User: An arginine on one of the target's helices meets a nanobody's CDR3 loop at this site. The target is a UPF0033 domain-containing protein from Methanoculleus, possibly just one domain of it.

Target sequence: MYADLTADCIGACEAPMLIVKEMFGRLKKGQVLQVETDKPGVVQDVTSWAESQGFSIEEQLKNAGVTTLYIRKTAEWSEEQEKTVQTAEQRR

Starting nanobody: QVQLVESGGGLVQAGGSLRLSCAASGAIDSLYTMTWFRQAPGKEREFVAAVNLEYGFLTYLPSVKGRFTISRDNAKNTVYLQMSSLKPEDTAVYYCGGARTRVALEPDEVDYWGQGTQVTVSS

Predicted structure:
Amino acid sequence: MYADLTADCIGACEAPMLIVKEMFGRLKKGQVLQVETDKPGVVQDVTSWAESQGFSIEEQLKNAGVTTLYIRKTAEWSEEQEKTVQTAEQRR
Amino acid sequence: QVQLVESGGGLVQAGGSLRLSCAASGAIDSLYTMTWFRQAPGKEREFVAAVNLEYGFLTYLPSVKGRFTISRDNAKNTVYLQMSSLKPEDTAVYYCGGARTRVALEPDEVDYWGQGTQVTVSS
Repeated sequence: MYADLTADCIGACEAPMLIVKEMFGRLKKGQVLQVETDKPGVVQDVTSWAESQGFSIEEQLKNAGVTTLYIRKTAEWSEEQEKTVQTAEQRR
Repeated sequence: QVQLVESGGGLVQAGGSLRLSCAASGAIDSLYTMTWFRQAPGKEREFVAAVNLEYGFLTYLPSVKGRFTISRDNAKNTVYLQMSSLKPEDTAVYYCGGARTRVALEPDEVDYWGQGTQVTVSS
């Protein structure tokens, strides 16, 4: 599937949503980010986040231990908007 | 500040391979991203690949993904671009870049540039 930007977390990669969100914020509405990873934790974190924002996971493939996700920015979104909501909701 | 020196360019036939190297020296602790850009004659500098030095994420220009691999030697301050299945449209000067930001996809986000190394792919 076609993607406009890519982000790979394979091998010596730590699973920070910061890079995924930074890349996704650079997309225009309707564009696609490809994420590849060999880490089930990254797959879980990315898909859970995308679902929470209402984005479409257009395709999910697994080959030789690597998962490839294609995520479409189906609505306007920015990290600033998400941080504002998260700050208001984060209570301890 | 930071010096970046590219090497490994040259002339290669279509379908061939080259490995570019970028050695970094100086105040390299300030860098969060090392990147490769390329510039063909008469065109703007174009993002090719990057590695995030803190988290290890890689990103690629979609048209080179699967053909080019960026890597880093953790024991050295060196980043590599392994290029395979080279096409005439890959002909360009390849620049190594260093950035103080987590992601650098545009030339104005790169804080330090190398001098460039020429890659020429003949048909």

How do the two fit together?

Model: All structures and outcomes here are computed predictions, and none comes from an assay. Numbering is sequential along each chain, with no antibody scheme.

The arginine is target Arg26, which forms a salt bridge with binder Glu109. The binder's CDR3 covers that helix around Ile19, Glu22 and Met23, while CDR2 and the adjoining framework follow the target strand carrying Thr6 and Asp8. Each step edits the binder and is compared with the baseline, the best design so far.

User: After Val103Phe in CDR3, does predicted binding go down?

Model: Yes, it goes down. Valine lies against target Ile19, Glu22, Met23 and Arg26, and its backbone hydrogen-bonds to Arg26. Phenylalanine loses Arg26 entirely, although binder Arg102 gains Glu22. The ring probably fits this helix face less well than a compact side chain. Valine stays.

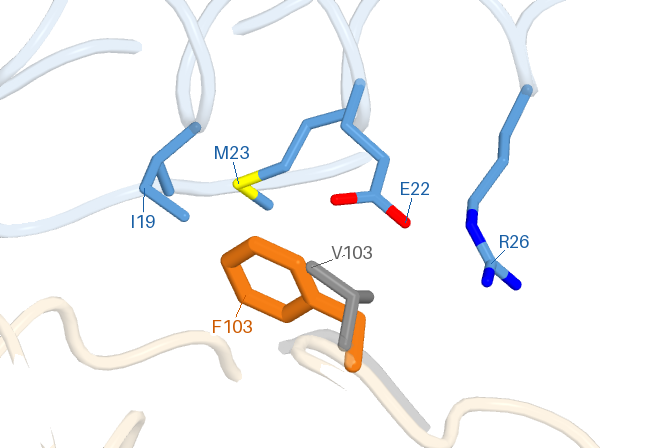
Val103Phe beside target Ile19, Glu22, Met23 and Arg26, with the old side chain gray, the new one orange and target residues blue. Here and below, any dashes link polar atoms that lie close in one sampled model; only those that persist from model to model count as bonds in the text.

User: Is the Leu105Met variant, also in CDR3, better, worse or the same as the baseline?

Model: Worse, by prediction. Leucine touches target Leu5, Met23 and Arg26, and methionine misses Arg26. Binder Thr59 also loses its hydrogen bond to the target's Thr6 backbone, and binder Lys65 stops resting against Gln34. An unbranched chain may fill this space less snugly, so leucine stays.

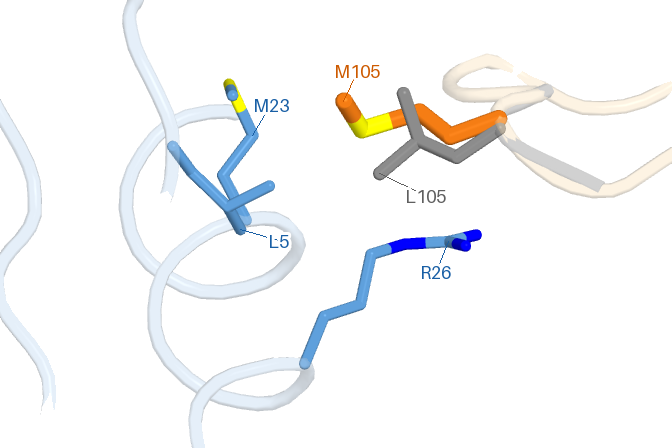
Leu105Met with target Leu5, Met23 and Arg26.

User: Is this a worse binder after Phe57Ser in CDR2 and Glu109Asp in CDR3?

Model: Yes, it is predicted to bind far worse, with no reliable placement on the target. Binder Phe57 covers a largely nonpolar patch including target Ala7, Pro16, Ile19 and Val20, which suits polar serine poorly. Aspartate keeps the charge of Glu109 but has less reach toward Arg26. Either edit could be responsible, and both are dropped.

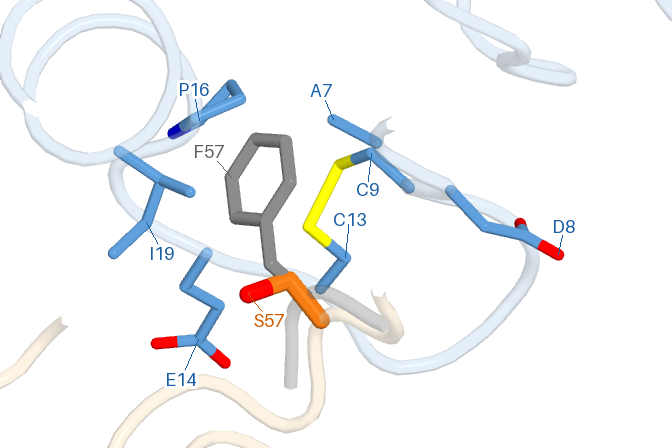
Phe57Ser with target Ala7, Asp8, Cys9, Cys13, Glu14, Pro16 and Ile19.

User: Does binding fall after Leu105Ala?

Model: Yes, the prediction falls steeply and the binding arrangement becomes uncertain. Alanine's methyl group probably cannot span target Leu5, Met23 and Arg26 as leucine does. The baseline stands.

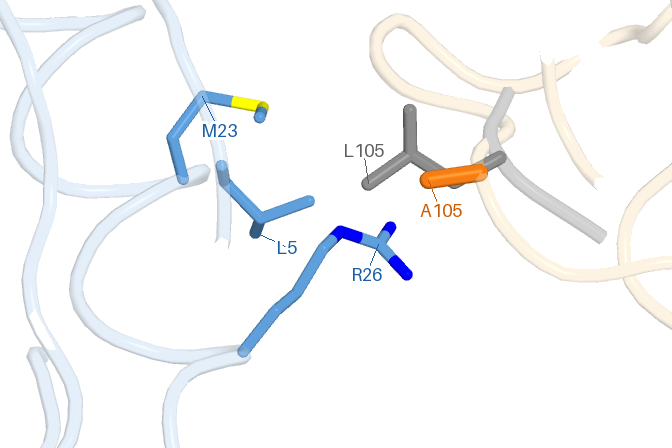
Leu105Ala with target Leu5, Met23 and Arg26.

User: How does Asn52Lys in CDR2, together with Leu105Tyr, compare with the baseline?

Model: Far worse in the predictions, which give no dependable complex. Binder Asn52 only grazes target Ile19, and lysine brings a long, charged chain to that nonpolar neighbor. Tyrosine puts a broad ring where leucine nestles against target Leu5 and Met23. Their effects cannot be separated, and neither is kept.

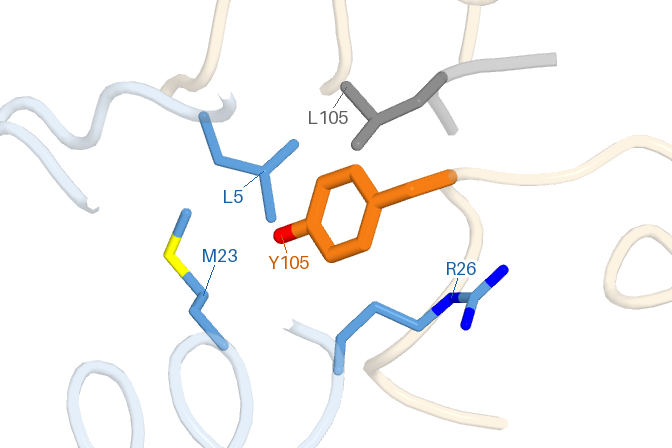
Leu105Tyr with target Leu5, Met23 and Arg26.

User: Does Tyr55Phe in CDR2 make a worse binder?

Model: No, it is predicted to bind about the same. Both residues make a backbone hydrogen bond with target Glu14 and touch Ile19. Phenylalanine trades Pro16 for Glu14, Ala15 and Leu18, while binder Phe57 loses Val20 and binder Arg102 loses Ile19. The hydroxyl seems dispensable, but with no gain, tyrosine stays.

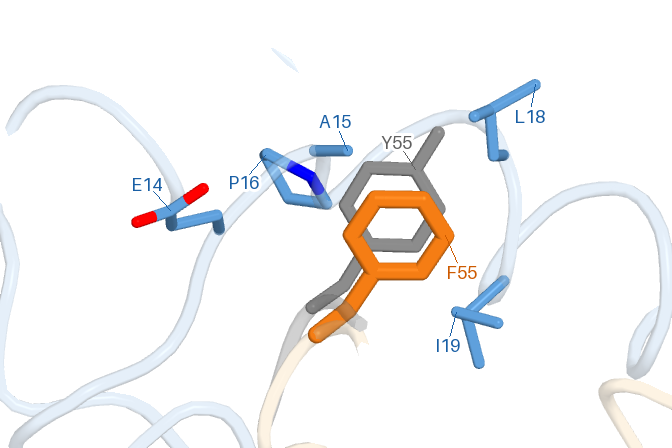
Tyr55Phe with target Glu14, Ala15, Pro16, Leu18 and Ile19.

User: After Asn52Val, does binding go down?

Model: Yes, predicted binding drops sharply, and the nanobody has no convincing position. Asparagine's faint contact with target Ile19 does not explain so large a loss. It may help shape CDR2, and it stays.

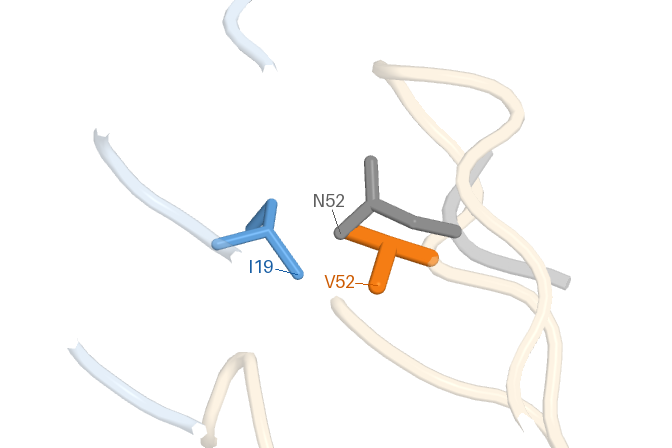
Asn52Val with target Ile19.

User: Is Leu58Pro in CDR2 better, worse or the same?

Model: Far worse, with no trustworthy predicted complex. Binder Leu58 hydrogen-bonds with target Asp8, backbone to backbone. Proline has no amide hydrogen and restricts the chain's shape, so it likely disrupts that pairing. The edit is dropped.

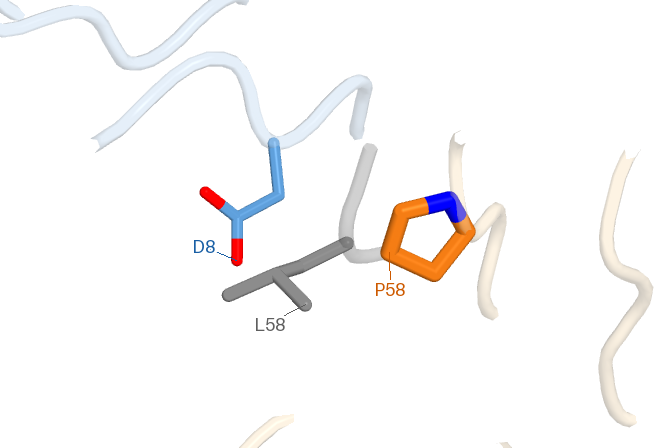
Leu58Pro with target Asp8.

User: Is the nanobody a worse binder with Leu105Phe?

Model: Yes, it is expected to bind far worse, and its docking is unresolved. Phenylalanine is as nonpolar as leucine, so the space by target Leu5, Met23 and Arg26 seems to demand a particular shape as well. Leucine stays.

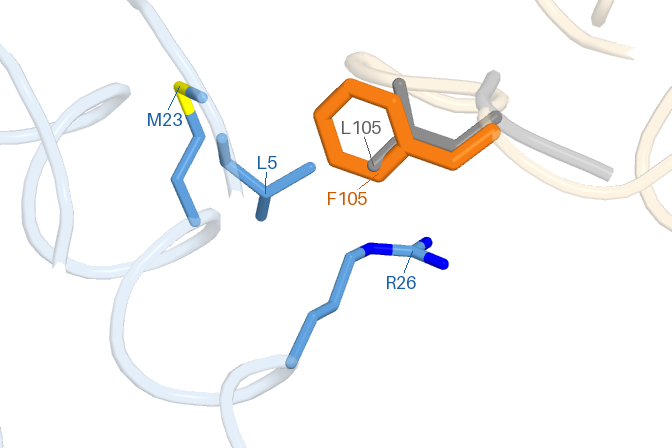
Leu105Phe with target Leu5, Met23 and Arg26.

User: Does Phe57Gln lower binding?

Model: Yes, greatly, according to predictions that cannot settle on a bound arrangement. A polar amide replaces the ring lying over target Ala7, Pro16, Ile19 and Val20. As with serine, polarity on this patch is a plausible problem. The baseline is unchanged.

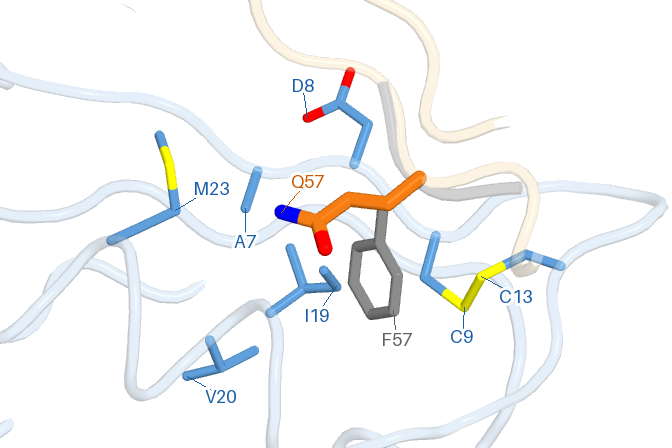
Phe57Gln laid onto the earlier design's pose, with target Ala7, Asp8, Cys9, Cys13, Ile19, Val20 and Met23.

User: Where does Asn52Arg stand against the baseline?

Model: It is predicted to be far worse, with no credible fit. Arginine brings bulk and charge near target Ile19, but small, neutral valine also fares badly. That suggests something specific to asparagine, which its light contact does not reveal. It stays.

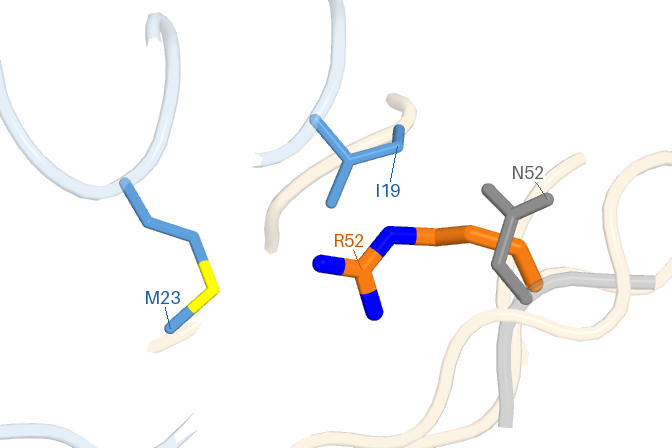
Asn52Arg with target Ile19 and Met23.

User: Is binding worse after Leu105Pro?

Model: Yes, modelled binding is far worse, and the nanobody's location is unclear. Proline probably lacks leucine's reach toward target Leu5, Met23 and Arg26, and may also bend CDR3. It is discarded.

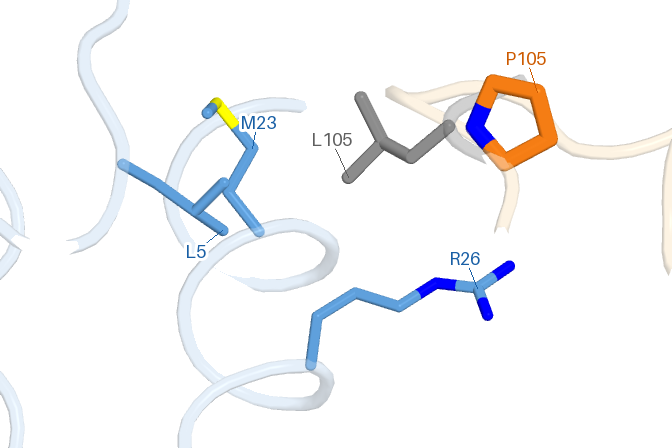
Leu105Pro with target Leu5, Met23 and Arg26.

User: After Leu58Lys, does binding go down?

Model: No, predicted binding goes up instead. The backbone hydrogen bond with target Asp8 persists, while binder Phe57 gains Met23 and loses Ala7, Cys9 and Cys13. A positive charge near Asp8 could help, but no salt bridge from Lys58 appears, so the contacts leave the gain unexplained. This design becomes the baseline.

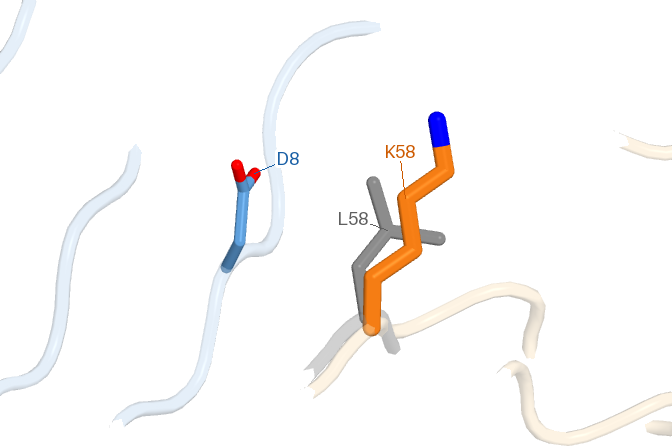
Leu58Lys with target Asp8.

User: Is Val103Arg better, worse or the same as this baseline?

Model: Far worse, and the predictions offer no firm placement. Binder Val103 now touches target Glu22, Met23 and Arg26. Arginine could in principle pair with Glu22, but it probably crowds the helix and may repel Arg26. Valine stays.

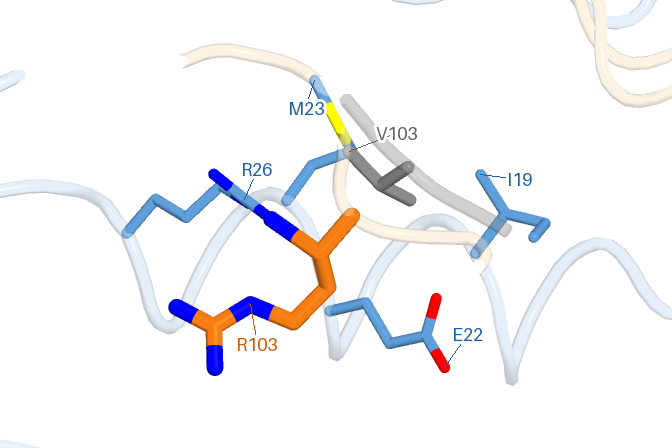
Val103Arg with target Ile19, Glu22, Met23 and Arg26.

User: Is this a worse binder after Thr101Ile in CDR3?

Model: No, it is predicted to bind better. Threonine has no consistent contact with the target, and isoleucine just brushes Arg26. That is little to explain a gain, though the larger nonpolar side chain might also steady the loop. Ile101 joins the baseline.

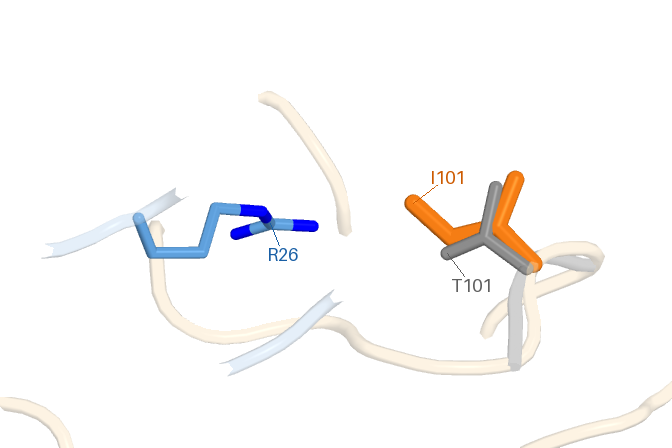
Thr101Ile with target Arg26.

User: Does binding drop with Tyr32Lys in CDR1 plus Phe57Val?

Model: No, it rises in the predictions. Binder position 32 has no lasting target contact before or after. Phe57 by now touches target Ile19 and Met23, whereas valine touches Ala7, Pro16 and Ile19, keeping the position nonpolar with less bulk.

Binder Asn52 and Val103 settle against Ile19, binder Tyr55 exchanges Glu14 and Pro16 side contacts for Leu18, and binder Tyr60 loses Asp8. The smaller residue may let its neighbors sit closer to the helix, but neither edit can be credited alone. Both enter the baseline.

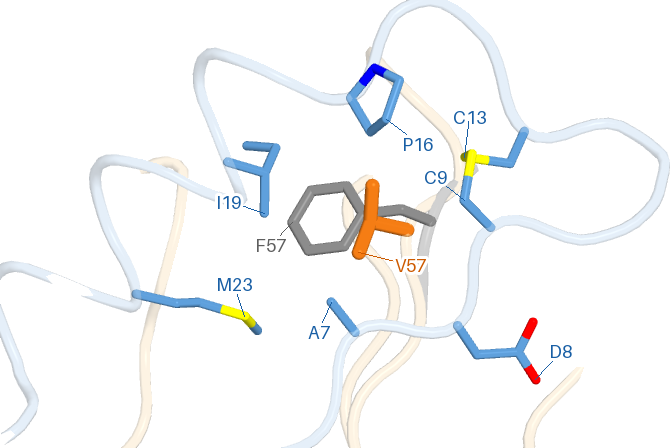
Phe57Val with target Ala7, Asp8, Cys9, Cys13, Pro16, Ile19 and Met23.

User: Is the reversal Lys58Leu better, worse or the same?

Model: About the same, by prediction. The backbone bond with target Asp8 remains. Binder Lys65 gains a salt bridge with Asp8 and a hydrogen bond to Gln34, and binder Pro62 reaches Asp4, but binder Thr59 loses its bond to the Thr6 backbone. Lysine's earlier advantage seems to depend on the surrounding sequence. The baseline keeps Lys58.

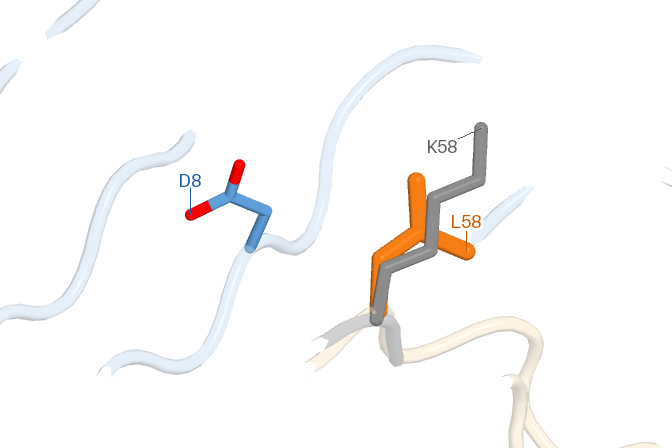
Lys58Leu with target Asp8.

User: Do Lys58Val and Val103Trp together make a worse binder?

Model: Yes, it is predicted to bind worse. Val58 keeps the backbone bond with target Asp8 and also leans against that residue, while binder Lys65 gains bonds to Asp8 and Gln34. Trp103 keeps Ile19 and its backbone bond to Arg26, but trades snug contact with Glu22 and Arg26 for Met23. Binder Leu105 loses Leu5. Excess bulk at 103 would fit the phenylalanine and arginine results, though the edits are not separated. Neither is kept.

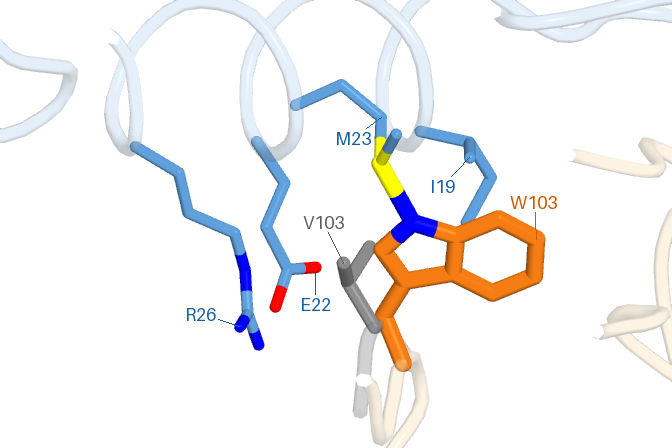
Val103Trp with target Ile19, Glu22, Met23 and Arg26.

User: Which design comes out best overall?

Model: The one carrying Tyr32Lys, Phe57Val, Leu58Lys and Thr101Ile. It is predicted to bind far better than the starting nanobody, with a confidently modelled interface.

Final nanobody: QVQLVESGGGLVQAGGSLRLSCAASGAIDSLKTMTWFRQAPGKEREFVAAVNLEYGVKTYLPSVKGRFTISRDNAKNTVYLQMSSLKPEDTAVYYCGGARIRVALEPDEVDYWGQGTQVTVSS

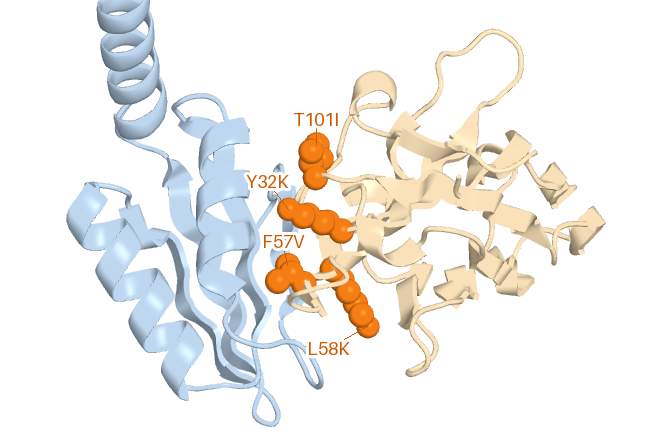
The whole final complex, with the target pale blue, the binder pale orange and side chains that differ from the start as orange spheres.

User: What does this target want from a binder?

Model: The predictions favor a binder that grips both the strand and the helix. Along the strand, binder position 58 pairs its backbone with target Asp8, and lysine or leucine serves in the final setting. Binder Thr59 and Tyr60 hydrogen-bond to target Thr6, and binder Lys65 forms a salt bridge with target Glu36.

Around target Ile19, they favor asparagine at binder position 52 and a nonpolar residue at 57, with valine doing well alongside Lys32. Either tyrosine or phenylalanine works at 55, whose backbone bonds to target Glu14. Around target Arg26, they favor compact valine at 103, leucine at 105 and isoleucine at 101, with binder Glu109 supplying the salt bridge.

They disfavor proline at 58, polar residues at 57, bulky residues at 103, and every replacement tried for Asn52 or Leu105.